# Exploring a nanobody's interface with a response regulatory domain

The target is a response regulatory domain-containing protein.

Target sequence: MVPQRVIIVEDEYLVALDVEAVLQSMGVETVVIATTLAQAKQAVEDNGADCVLLDVSLSDGKSYDFARRLGSQGIPFGFVSGYGDTTGFPDDLVEAPLLGKPFGENDVIDFVLDLVSAREKAVKE

Starting nanobody, numbered sequentially along its chain: QLQLVESGGGLVQAGGSMRLSCAASRNIDFFSVGWHRQAPGKQRELVAKIFGSTTNYADSVKGRFTISRDNTKNTVYLQMNSLKVEDTAVYYCAAWDLLTGESYWGQGTQVTVSS

Co-folded model of the target and the binder:
Amino acid sequence: MVPQRVIIVEDEYLVALDVEAVLQSMGVETVVIATTLAQAKQAVEDNGADCVLLDVSLSDGKSYDFARRLGSQGIPFGFVSGYGDTTGFPDDLVEAPLLGKPFGENDVIDFVLDLVSAREKAVKE
Amino acid sequence: QLQLVESGGGLVQAGGSMRLSCAASRNIDFFSVGWHRQAPGKQRELVAKIFGSTTNYADSVKGRFTISRDNTKNTVYLQMNSLKVEDTAVYYCAAWDLLTGESYWGQGTQVTVSS
Repeated sequence: MVPQRVIIVEDEYLVALDVEAVLQSMGVETVVIATTLAQAKQAVEDNGADCVLLDVSLSDGKSYDFARRLGSQGIPFGFVSGYGDTTGFPDDLVEAPLLGKPFGENDVIDFVLDLVSAREKAVKE
Repeated sequence: QLQLVESGGGLVQAGGSMRLSCAASRNIDFFSVGWHRQAPGKQRELVAKIFGSTTNYADSVKGRFTISRDNTKNTVYLQMNSLKVEDTAVYYCAAWDLLTGESYWGQGTQVTVSS
């Protein structure tokens, strides 16, 4: 099922726009780009999200505490990263889903569908 | 709540192959599942993980190790080829619940690569 609201948390705006275009092409109705953790927190507070795509490092810090907040709220999320930073991940997040750069359009689509499908099947069980 | 049991470890000669299995006590279709390893005196490191169709590998094992899953058996595999002495470690299976953020760890299985 295609999610209706996705938040992209990415401070490299051109990267965020590329991901946004893919999400729009698959039928996502609302795509919100947050270039800081503060903006991302506000976007979730405003209207929630069906899933969140989250860079590890933003200009205002590491996204780890924000990711933990998403988890506690039952909001599916996955990291989108240039790779290689798992060395610094906390043990509780090192296993979180991660889409490594470079990625194609189908990689983004599959990743997002996998994230939202986990929520749907967890509700049924 | 979720138990993970690793198997398949043992002694193997350098250049050889080995497959590890991580059997889960219940459905793990929607978990992110990974293999970690810890060599004596070293920090534990992520080797490979799988979530849906997305896989990730540490640089040190790319091209040699393959992670896969069989959801009908609630099992995740690590196929290890072209093994090196440096791959000697205890290998741990871990699963991460996307919706709660909880992690579950197996007890580990020893892999020893002899020269």

Every structure and every shift in binding described here is computed rather than measured.

## Step 1: F30E

Q: Does the F30E variant hold the target as well as the starting design?

A: Yes, about as well, by prediction. In the binder's CDR1 loop, Phe30 rests against target Ala118 and Lys121. Glutamate keeps only Ala118, but binder Asp29 picks up Lys121, which may compensate. The starting design remains the current lead.

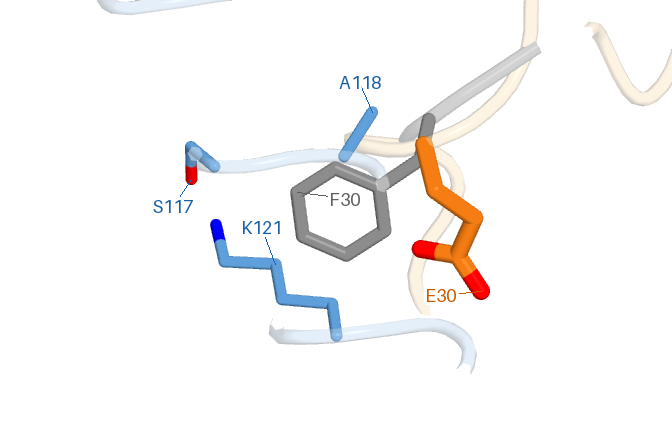
F30E near target Ala118 and Lys121, with the old side chain gray, the new one orange and target residues blue. Only one of the repeated predictions is pictured each time, with dashes for its possible hydrogen bonds; the text follows the consensus of the predictions, so the two can differ.

## Step 2: S32N

Q: What happens to binding when the binder carries S32N?

A: It is predicted to deteriorate sharply. Ser32, in CDR1, hydrogen-bonds to the backbone of target Glu95 and touches target Pro97. Asparagine may be too large here, but the variant cannot be placed reliably, so that is only a guess. Serine stays.

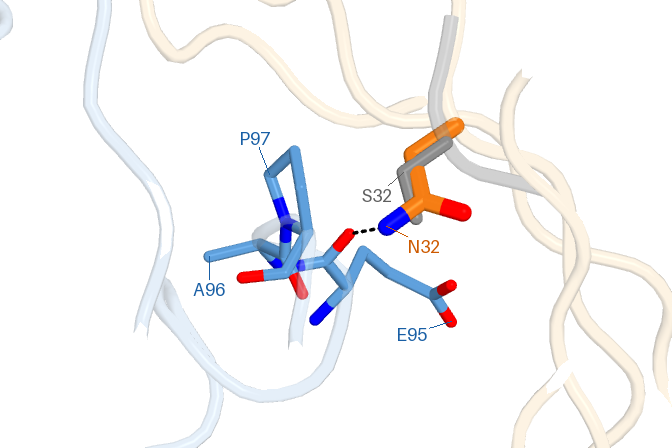
S32N beside target Glu95, Ala96 and Pro97.

## Step 3: K49I

Q: Is K49I enhancing, neutral or detrimental for affinity?

A: Strongly detrimental, as modelled. Lys49, in CDR2, donates hydrogen bonds to the backbone of target Val94 and Ala96. Isoleucine still touches target Glu95, but its side chain cannot form those bonds, which probably outweighs the contacts gained elsewhere. Lysine stays.

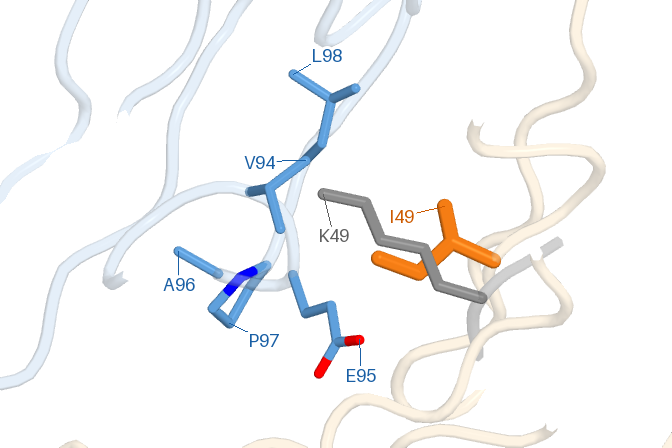
K49I along the target stretch from Val94 to Leu98.

## Step 4: N56Y

Q: Would N56Y hurt how this binder sticks?

A: Yes, it is predicted to hurt. Asn56, in CDR2, lies against target Leu98 and hydrogen-bonds to its backbone. The longer tyrosine still touches Leu98 but bonds to the backbone of target Gly84 instead, apparently a poor trade. The change is dropped.

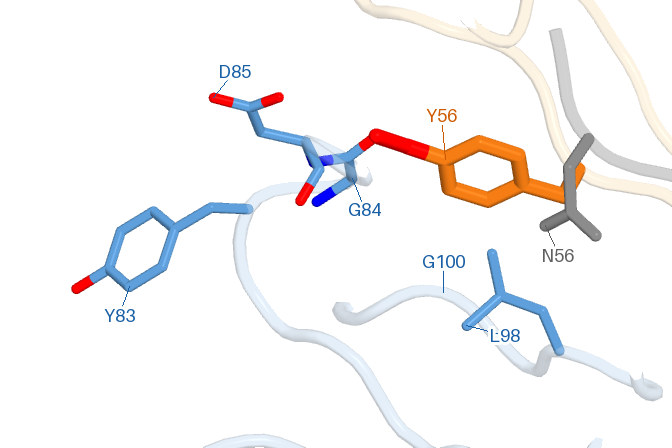
N56Y with target Gly84 and Leu98.

## Step 5: W96H

Q: Does the W96H variant hold on as well as the current lead?

A: No, its predicted hold is far weaker. Trp96, in CDR3, covers target Phe77, Glu95, Ala96 and Pro97 and bonds to the backbone of target Asp92. Histidine retains only Glu95 and Ala96, suggesting that its smaller, more polar ring leaves nonpolar surface uncovered. It is not kept.

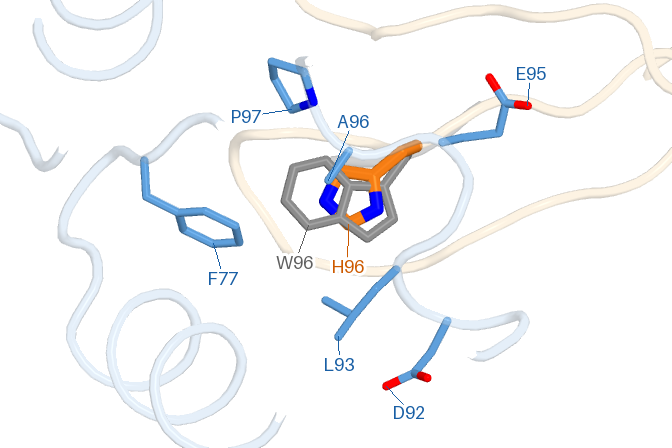
W96H among target Phe77, Asp92, Glu95 and Pro97.

## Step 6: S53R

Q: How does binding respond to S53R?

A: It is expected to improve. Ser53, in CDR2, bonds to target Asp114 through its own backbone. Arginine preserves that bond and adds salt bridges to target Asp110 and Asp114. A long, positive side chain plausibly suits this acidic helix face. This variant becomes the current lead.

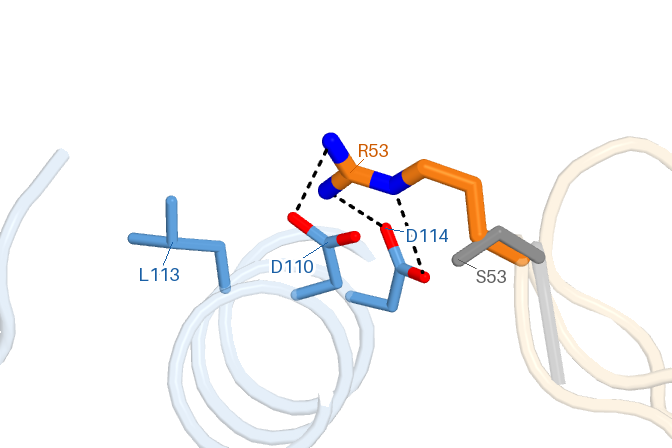
S53R beside target Asp110, Leu113 and Asp114.

## Step 7: W96Y

Q: How should we classify W96Y: enhancing, neutral or detrimental?

A: Enhancing, for predicted affinity. In the current lead, binder Trp96 meets target Glu95, Ala96 and Pro97 but no longer Phe77. Tyrosine reaches them all, while binder Ser32 regains Pro97 and the backbone of binder Gly34 bonds to Glu95. The slimmer ring may let its neighbors settle closer. W96Y joins S53R in the current lead.

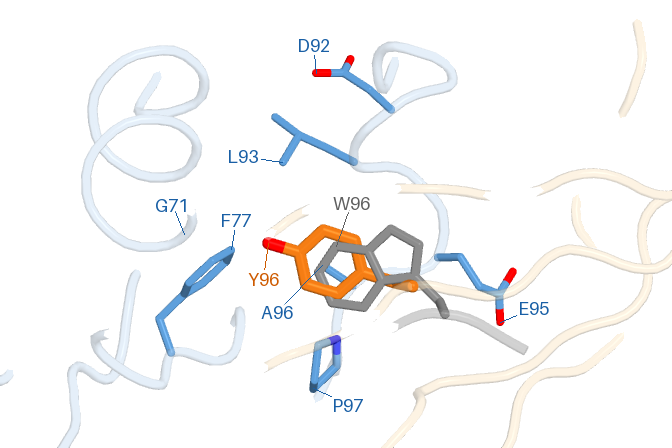
W96Y among target Phe77, Glu95, Ala96 and Pro97.

## Step 8: K49Y

Q: Would K49Y weaken the binder's grip?

A: Yes, a large loss is predicted. Binder Tyr49 touches target Leu98 and bonds to its backbone, giving up lysine's bonds to target Val94 and Ala96 and its contact with Glu95. Together with K49I, this suggests that backbone carbonyls there favor lysine's flexible, charged donor. Lysine stays.

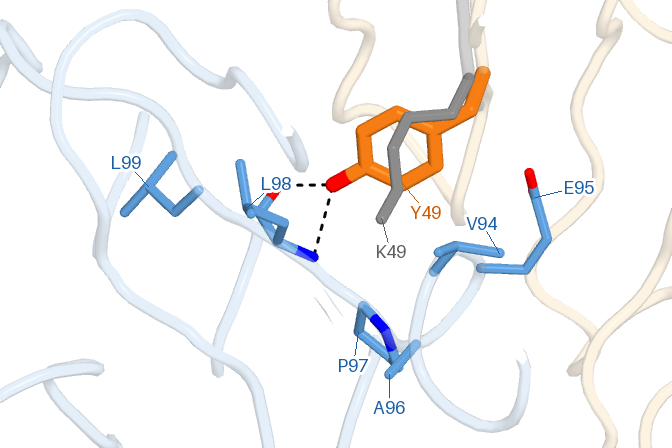
K49Y with target Val94, Ala96 and Leu98.

## Step 9: Y96D

Q: With Y96D, does the binder hold on as well as before?

A: No, far less well in the prediction. Binder Asp96 gains a backbone hydrogen bond to target Glu95 but loses target Phe77, Ala96 and Pro97, and sets a negative charge beside that glutamate. Lost packing and repulsion probably both contribute. Tyrosine stays.

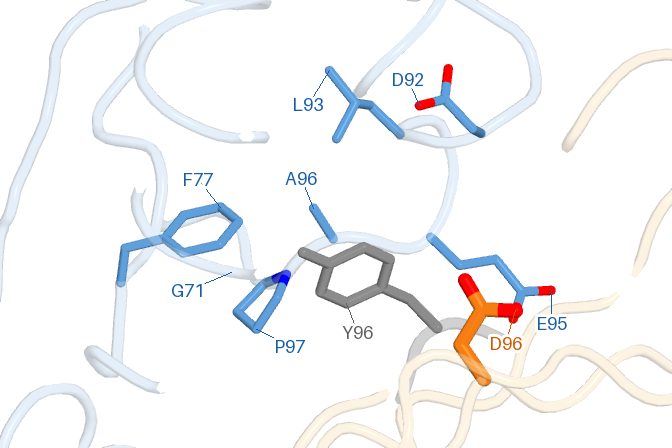
Y96D near target Phe77, Glu95 and Pro97.

## Step 10: G34N

Q: What does G34N do to binding?

A: Binding is expected to deteriorate. Gly34, in CDR1, bonds to target Glu95 through its backbone. Asparagine presses against Glu95 and bonds to both its backbone and side chain, while binder Trp105 loses target Val94. These contacts do not clearly explain the decline. Glycine stays.

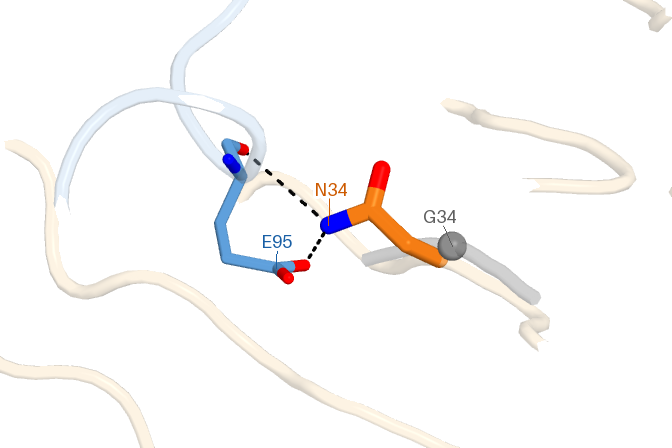
G34N beside target Glu95.

## Step 11: L98F

Q: Does L98F enhance affinity, leave it alone or reduce it?

A: It greatly reduces computed affinity. Binder Leu98, in CDR3, nestles against target Pro76, Pro97 and Leu115. Phenylalanine keeps these and adds Ala118, but binder Tyr96 loses target Phe77, and binder Arg44 loses its salt bridge to target Asp91. The extra bulk may shift the whole fit. Leucine stays.

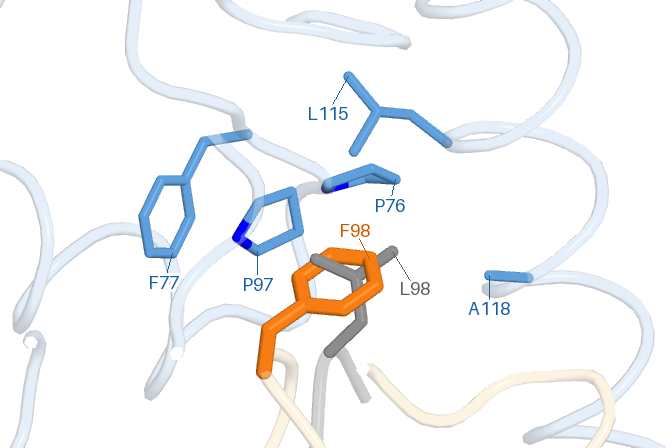
L98F among target Pro76, Pro97, Leu115 and Ala118.

## Step 12: Y96L

Q: Would Y96L hurt binding?

A: Yes, it is predicted to hurt badly. Binder Leu96 touches only target Glu95, and nearby binder Leu98 loses target Pro76 and Leu115. Hydrophobicity alone seems insufficient without the reach of a broad ring. The change is dropped.

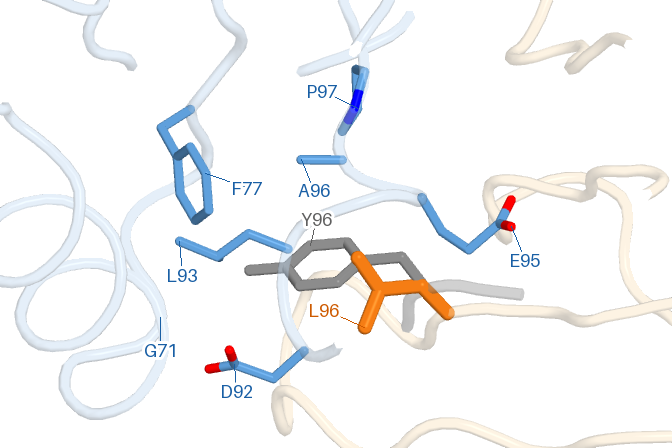
Y96L with target Phe77, Glu95, Ala96 and Pro97.

## Step 13: F30Y

Q: Does the F30Y variant still hold the target as well?

A: Yes, and it is predicted to hold even better. Binder Tyr30 keeps target Ala118 and Lys121 and extends to Ala122. Binder Asn27, Asp29 and Leu98 also gain contacts with this end of the target. The hydroxyl-tipped ring may fit more fully along the helix. F30Y enters the current lead.

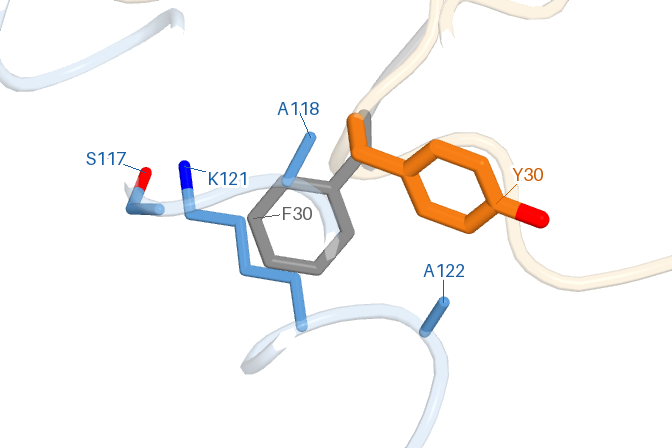
F30Y alongside target Ala118, Lys121 and Ala122.

## Step 14: Y96L

Q: What happens with Y96L now that the binder carries Tyr30?

A: Predicted binding again falls steeply. Binder Leu96 reaches target Glu95 and Ala96 but misses Phe77 and Pro97, and binder Leu98 again loses target Pro76 and Leu115. New contacts from binder Leu99 apparently cannot compensate. Tyrosine stays.

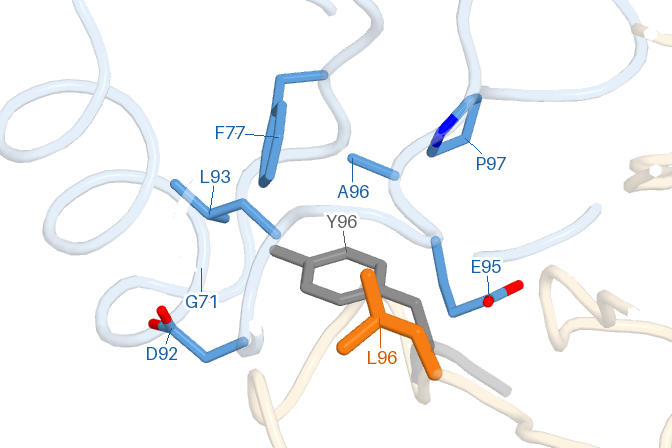
Y96L near target Phe77, Glu95, Ala96 and Pro97.

## Step 15: G52R

Q: Would you call G52R enhancing, neutral or detrimental?

A: Severely detrimental to modelled affinity. Gly52, in CDR2, only grazes target Asp114. Arginine makes fuller contact with it, but binder Asn27, Asp29 and Tyr30 lose target Glu125, Lys121 and Ala122, respectively. Perhaps making room for arginine displaces CDR1. Glycine stays.

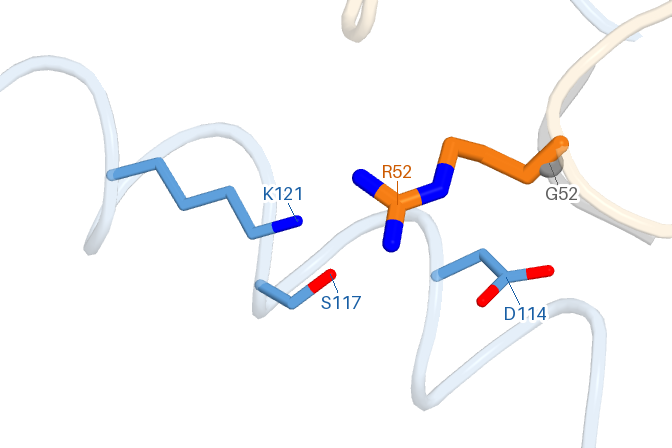
G52R beside target Asp114, Ser117 and Lys121.

## Step 16: Y30N

Q: Would Y30N loosen the binder's attachment?

A: Yes, it is expected to. Binder Asn30 retains target Ala118 but loses Lys121 and Ala122. Reduced coverage of the helix may be why, although glutamate roughly matches phenylalanine in step 1, so the advantage seems particular to tyrosine. The change is dropped.

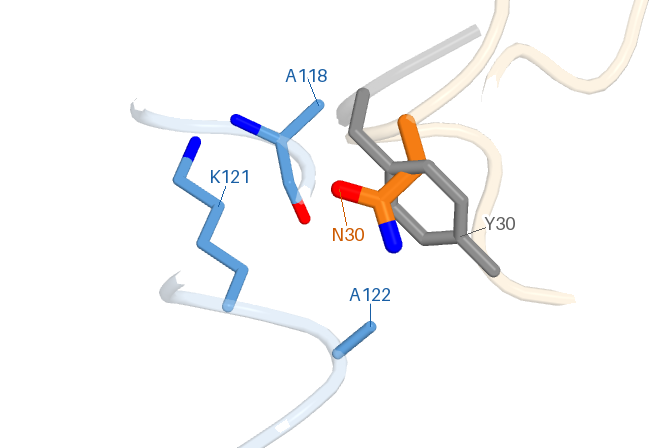
Y30N alongside target Ala118, Lys121 and Ala122.

## Step 17: G34D

Q: Does the G34D variant hold on as well as the current lead?

A: Yes, about equally, as computed. Binder Asp34 only brushes target Val94 and Glu95. Hydrogen bonds from binder positions 34 and 36 to Glu95 disappear, while binder Lys49 gains one to its backbone. The contacts leave unclear why aspartate is tolerated when asparagine is not. The current lead is unchanged.

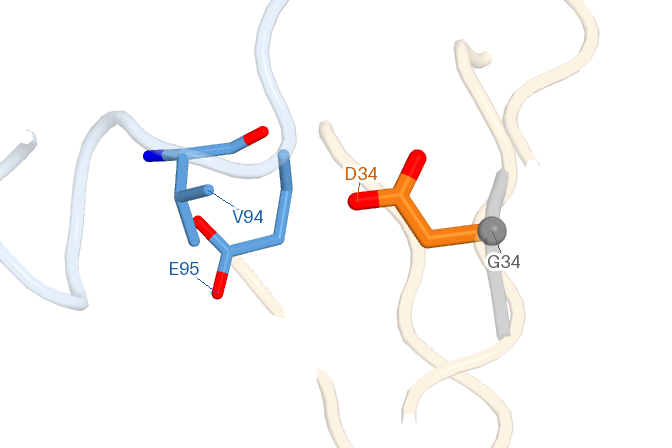
G34D near target Val94 and Glu95.

## What this target wants from a binder

The best design carries F30Y, S53R and W96Y. It is predicted to bind far better than the starting nanobody, with a confidently modelled interface.

Final sequence: QLQLVESGGGLVQAGGSMRLSCAASRNIDYFSVGWHRQAPGKQRELVAKIFGRTTNYADSVKGRFTISRDNTKNTVYLQMNSLKVEDTAVYYCAAYDLLTGESYWGQGTQVTVSS

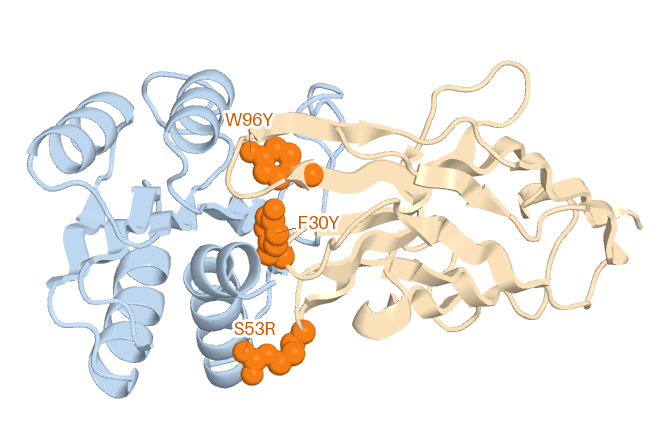
The final complex, with the target pale blue, the binder pale orange and the side chains from F30Y, S53R and W96Y as orange spheres.

The predictions favor a binder centered on the target stretch from Val94 to Leu98. Binder Ser32, Lys49 and Asn56 hydrogen-bond to its backbone, and every replacement tried for them fares worse. Binder position 96 wants a large aromatic ring that reaches target Phe77 and Pro97, with tyrosine the best of those tried. Beside it, binder position 98 favors leucine over phenylalanine.

Along the target's helical surface, the predictions favor arginine at binder position 53, facing Asp110 and Asp114, and tyrosine at binder position 30, facing Ala118, Lys121 and Ala122. Binder Phe51 and His36 also sit in the interface, but their importance is untested.

They argue against smaller or acidic side chains at binder position 96, and against the larger residues tried at 32, 52, 56 and 98. At binder position 34, nothing tried improves on glycine. A new contact is worth judging together with what its neighbors give up.